# Mutations at the interface of a minibinder with a winged helix protein

Target, a winged helix DNA-binding protein from Gammaproteobacteria: MDNEGFLNSLGLVDLISEKHKQLRARMMKRVELQFGNVFSQMDIYLISLVEYEAMSVSESARYMNISRQAAHKHVKHLVSLNFVDLTISESNRREKIVSLTSSGKELSQQINQIKSELDAELKDSLGDASFDKLKLLLKGDW

Starting design, a 69-residue minibinder: MEEELSPMAKQFVGALRNIARIYKKGGVSKDEIRKVLEQMLRNFVKKNPDKVTEEDEKILKKIIDELVQ

The site comprised three stretches of the target: E32 to F39, H77 to F83, and S102 to Q110. Each mixed nonpolar side chains, such as F35, L81 and L107, with polar ones. The binder faced them with helices 1 and 2.

All structures were computed, and so was every verdict on whether binding rose, fell or held; nothing was measured. Each mutant was built on and compared with the reference, meaning the best design up to that point. Mutations always refer to the binder.

## Helix 1 and the target's F35 and L81

In A15V+R21K, the residues replaced were A15, which lay against target F35, and R21, which grazed target Q110. The mutant was a poorer predicted binder than the starting design. V15 touched target G36 as well as F35, K21 made no steady contact, and binder K47 lost target N37. A branched valine may fit less comfortably than alanine in this stretch of helix, although the two mutations were not separated.

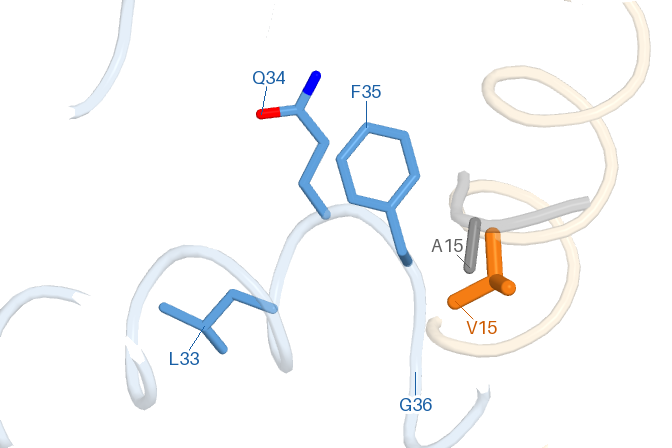
A15V beside target L33, Q34, F35 and G36, with the old side chain in gray, the new one in orange and target residues in blue. Here and below, any dashes link polar atoms that lie close in one sampled model; the text goes by what most predictions agree on, which may be fewer bonds.

Q11Y+Y23F changed Q11, which only brushed target L33, and Y23, which rested on target L81 and F83 and hydrogen-bonded to the L81 backbone. This too gave a poorer predicted binder. Y11 lay against target E32 and L33, and F23 against target L81, F83 and S103, but the backbone hydrogen bond disappeared with the hydroxyl group. Added packing may not have made up for that bond, though Y11 could also have contributed.

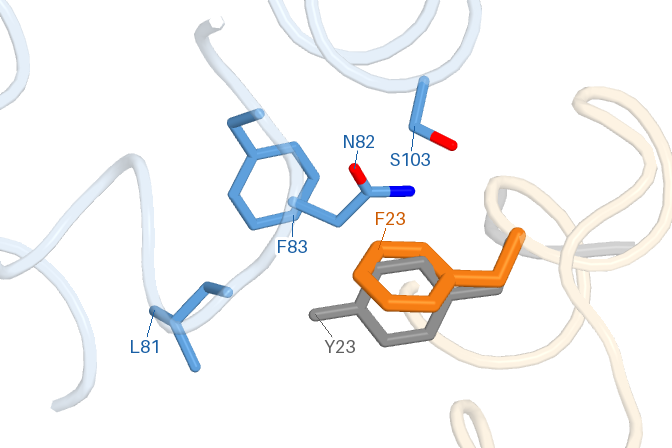
Y23F with target L81, N82, F83 and S103.

A15Y+I22H+V36L altered A15 at target F35, V36 at target L81, and I22, which sat among target F35, S103, E106, L107 and Q110. The result was a far poorer predicted binder, for which no reliable complex could be modelled. Crowding by tyrosine or leucine, or a polar histidine between nonpolar side chains, could each have been responsible.

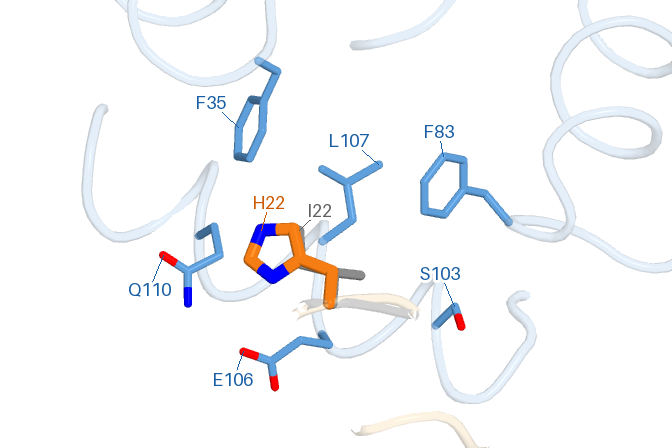
I22H, laid onto the pose of the reference, among target F35, F83, S103, E106, L107 and Q110.

R21T+Y23Q removed the arginine near target Q110 and the tyrosine bonded to the backbone of target L81. A better predicted binder emerged, and it became the reference. Q23 preserved the hydrogen bond and the contact with target F83, T21 had no steady partner, and binder V28 now met target N82. Glutamine can donate the same bond as tyrosine with less bulk, which may suit this partly polar spot, but an effect of T21 could not be excluded.

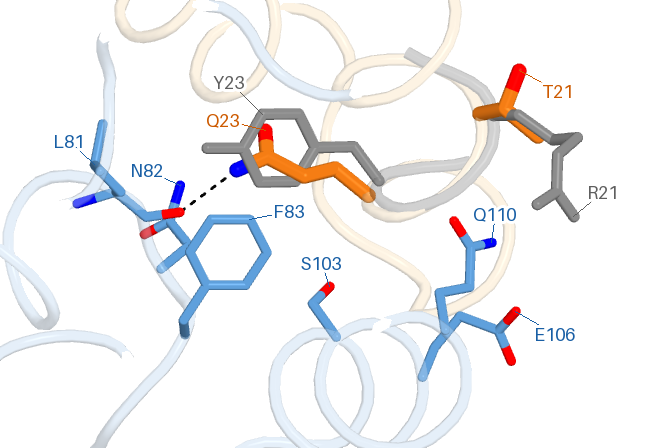
Y23Q and R21T with target L81, N82, F83, S103, E106 and Q110.

N18T shortened the reach of a side chain that leaned on target F35 and hydrogen-bonded to the backbone of target Q34. On its own, it made the design a poorer predicted binder. T18 kept both interactions, and hydrogen bonds appeared from binder Q23 to target N82 and S103 and from the binder G26 backbone to target S102. However, binder I19, V28 and M40 lost their packing on target F35, N82 and V38, respectively. Threonine may have shifted the binder, trading close packing for polar contacts.

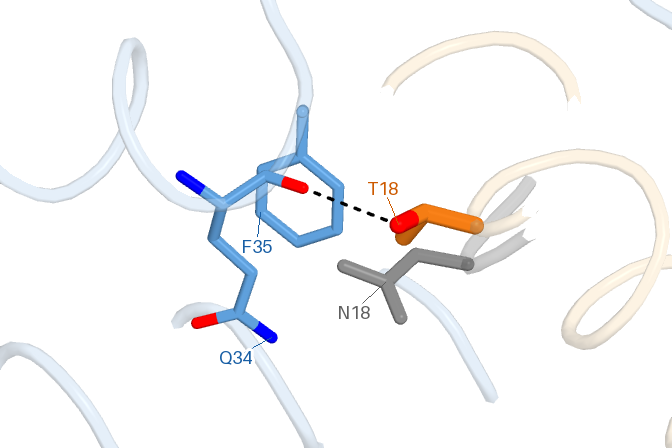
N18T next to target Q34 and F35.

## The two helices around the target's L81, N82 and E106

K25S+V36I replaced the lysine that formed a salt bridge with target E106 and the helix 2 valine that touched target L81. The pair yielded a poorer predicted binder. I36 still rested on L81 and binder Q23 gained a hydrogen bond to target S103, but S25 scarcely reached E106. Loss of the salt bridge was a plausible cause, since serine is both short and uncharged.

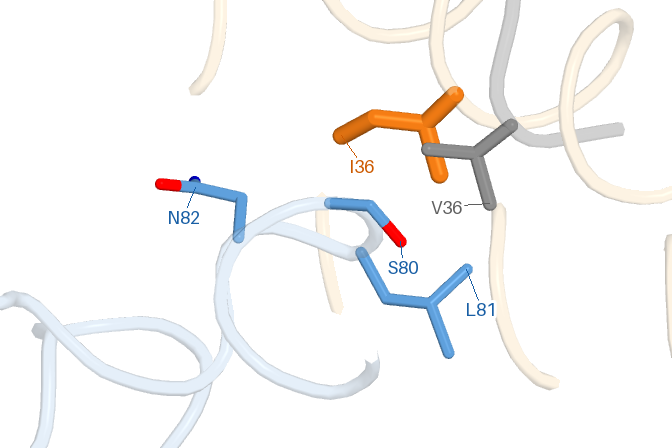
V36I beside target S80, L81 and N82.

Q23N+K47E+E57V involved Q23, at target L81 and F83; K47, in marginal contact with target N37; and E57, on helix 3 with no steady target contact. The mutant was a comparable predicted binder and was not kept. N23 hydrogen-bonded to the L81 backbone and to target S103, while E47 and V57 had no stable partners. A shorter amide therefore seemed able to serve at position 23.

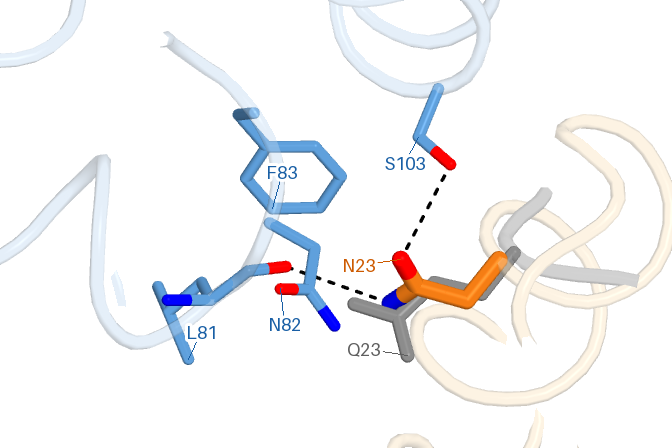
Q23N with target L81, N82, F83 and S103.

N18G+Q23F+K25R changed three polar anchors: N18 at the target Q34 backbone, Q23 at the target L81 backbone, and K25 at target E106. It was a much poorer predicted binder, with no dependable binding arrangement. Arginine retains the positive charge, but neither glycine nor phenylalanine can supply the side-chain hydrogen bonds, and glycine also tends to destabilize helices. These losses probably acted together, in unknown proportions.

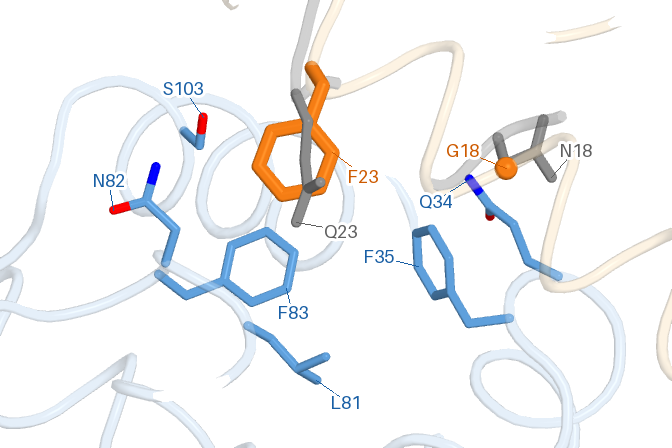
Q23F and N18G with target Q34, F35, L81, N82, F83 and S103.

E32K reversed the charge of a helix 2 residue that lay just within reach of target N82. This single mutation produced a better predicted binder and was carried forward. K32 settled against N82, and binder Q23 acquired a hydrogen bond to the same residue. The long lysine chain may have helped to hold N82 between the two helices; because asparagine is neutral, no salt bridge was involved.

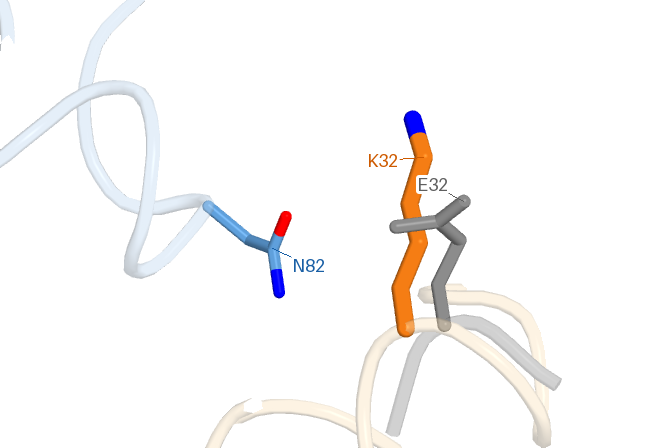
E32K next to target N82.

V36I+F44Q+N48F revisited the valine on target L81 and changed F44 in helix 2 and N48 in the following loop, neither of which steadily touched the target. Again the outcome was a better predicted binder, which took over as the reference. I36 remained on L81, F48 lay against target N37, and Q44 grazed N37. Binder I19 gained target F83 and Q23 bonded to target S103, while packing was lost between binder Q23, V28 and M40 and target F83, N82 and V38, respectively. The ring of F48 may have usefully extended the interface, but no mutation could be credited alone, and V36I had also appeared in a poorer mutant.

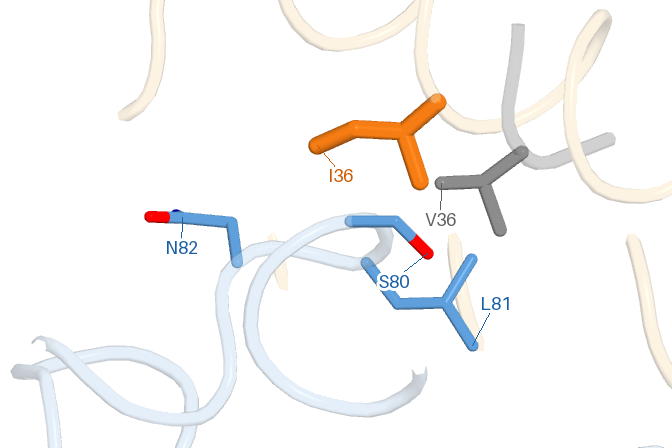
V36I with target S80, L81 and N82.

## The rim near the target's N37 and the center of the interface

M8I affected an early helix 1 residue with no consistent target contact. It left the design neither a better nor a poorer predicted binder, and the reference stood. I8 only skimmed target N37, probably too lightly to matter, and a new hydrogen bond from binder K32 to target N82 brought no evident benefit.

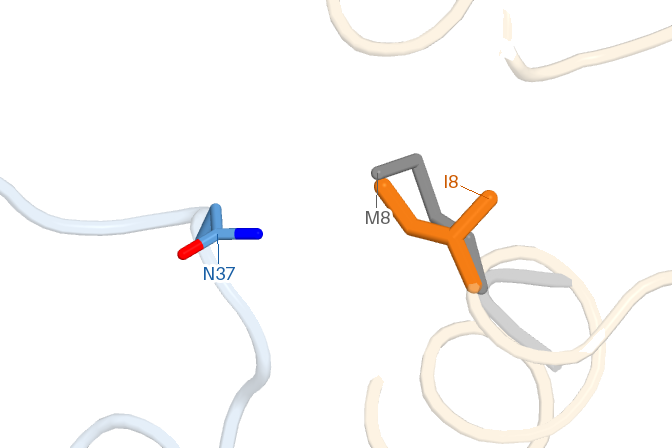
M8I near target N37.

K32T+F48T put threonines in place of the lysine on target N82 and the phenylalanine on target N37. Together they made a poorer predicted binder. Neither threonine stayed in contact with the target, although binder K47 gained a hydrogen bond to the N37 backbone. At least one of these positions apparently needed a longer side chain to reach its partner.

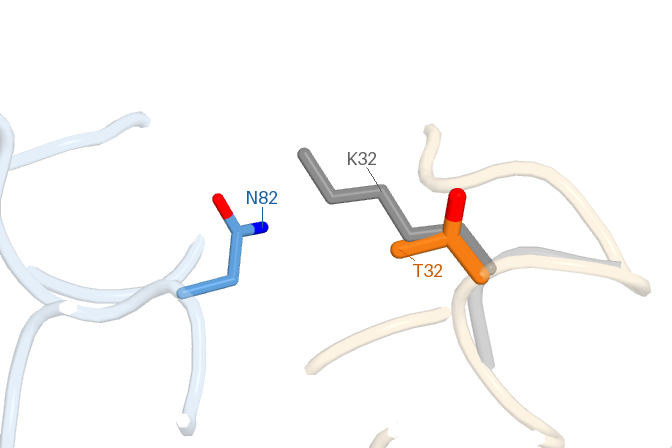
K32T beside target N82.

I22S targeted the isoleucine nestled among target F35, S103, E106, L107 and Q110. The mutant was a far poorer predicted binder, and no trustworthy complex was obtained. Because this was the only change, it marked position 22 as central. Serine presumably left a gap and offered a hydroxyl where F35 and L107 favored hydrocarbon.

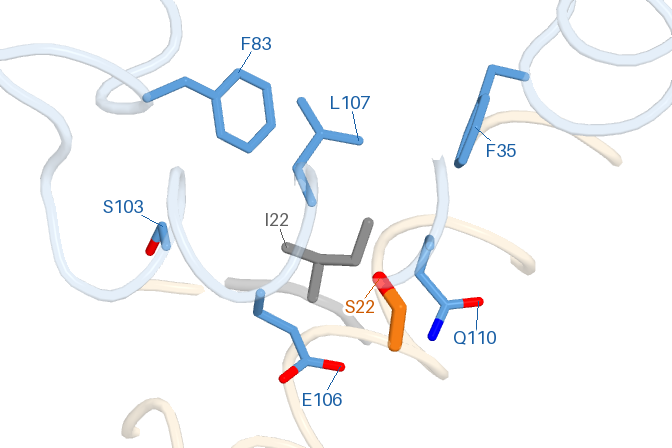
I22S among target F35, F83, S103, E106, L107 and Q110.

## Surfaces facing the target's E32 and L81

Q11K replaced a glutamine that, in the current reference, hydrogen-bonded to the backbone of target E32. An essentially equivalent predicted binder resulted, and the mutation was not retained. K11 found no steady partner despite the nearby glutamate, while binder K32 bonded to target N82. The lost hydrogen bond may have been worth little at the edge of the interface.

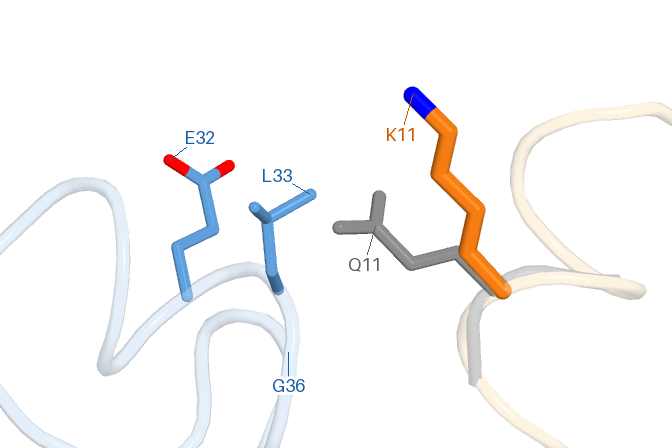
Q11K with target E32, L33 and G36.

I36F introduced an aromatic ring where isoleucine had rested on target L81. The design became a much poorer predicted binder. F36 still touched L81, and new contacts arose elsewhere: binder Q11 with target L33, M40 with target V38, and a salt bridge from K47 to target E32. Yet binder I19 lost target F39 and F83, and Q23 lost its bond to target N82. The ring probably pushed the binder out of its close fit.

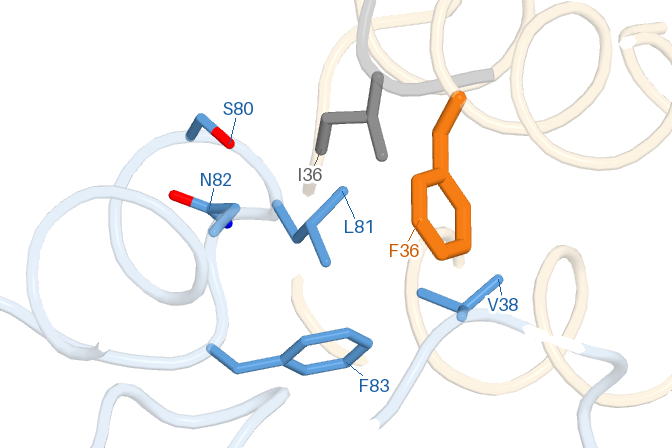
I36F with target V38, S80, L81, N82 and F83.

Q11L exchanged the glutamine bonded to the target E32 backbone for a nonpolar residue. This mutant was about as good a predicted binder as the reference, which stayed in place. L11 touched target G36 instead, and binder K32 again bonded to target N82. Position 11 thus appeared to tolerate quite different chemistries.

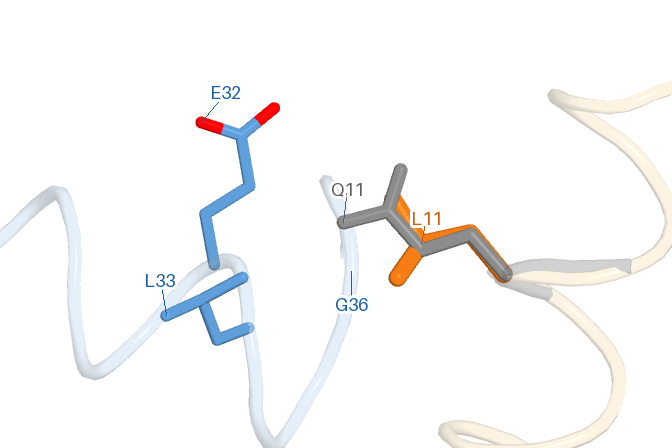
Q11L with target E32, L33 and G36.

I36Y placed a hydroxyl-bearing ring at the isoleucine that contacted target L81. It proved a far poorer predicted binder. Y36 spread across target S80, L81 and N82, and binder I22 gained target F83, but Q23 lost its bonds to target N82 and S103, and binder K32 left N82. As with phenylalanine, excess bulk seemed to disturb neighboring interactions.

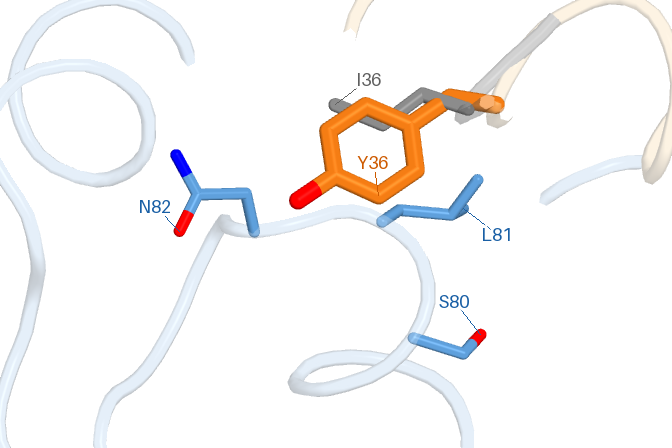
I36Y against target S80, L81 and N82.

## The resulting interface

The best design carried R21T+Y23Q+E32K+V36I+F44Q+N48F. It was a far better predicted binder than the starting design, with a confidently modelled interface.

Final sequence: MEEELSPMAKQFVGALRNIATIQKKGGVSKDKIRKILEQMLRNQVKKFPDKVTEEDEKILKKIIDELVQ

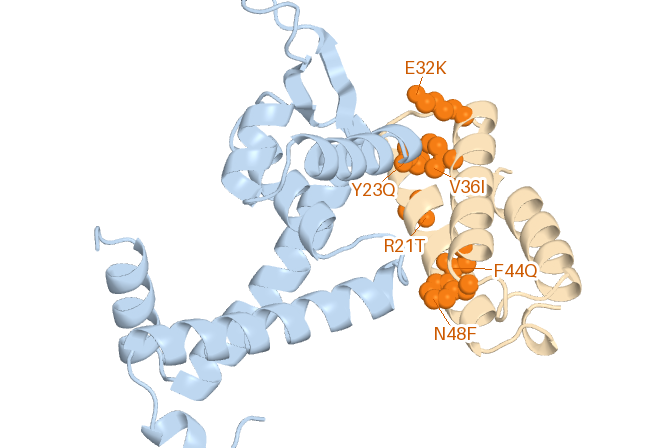
The final complex, with the target in pale blue, the binder in pale orange and side chains that differ from the start as orange spheres.

The predictions favored a nonpolar center on helix 1, with isoleucine at 22 reaching target F35 and L107. I19 lay beside it on target F35, F39 and F83, although it was never varied, and the small A15 was not improved upon. Around this center, they favored side chains able to hydrogen-bond to the target backbone: asparagine at 18 for Q34, and an amide at 23 for L81, where the final glutamine also engaged N82 and S103.

Lysine was preferred at binder position 32, against target N82, and probably at 25, against target E106. Position 36 suited a compact aliphatic residue, valine or isoleucine, on target L81. Phenylalanine at 48 may have helped by covering target N37, whereas positions 8 and 11 tolerated the single changes tried. The predictions argued against a small polar residue at 22, threonine at 18, aromatic rings at 36 and, less directly, any residue at 23 that cannot donate a hydrogen bond.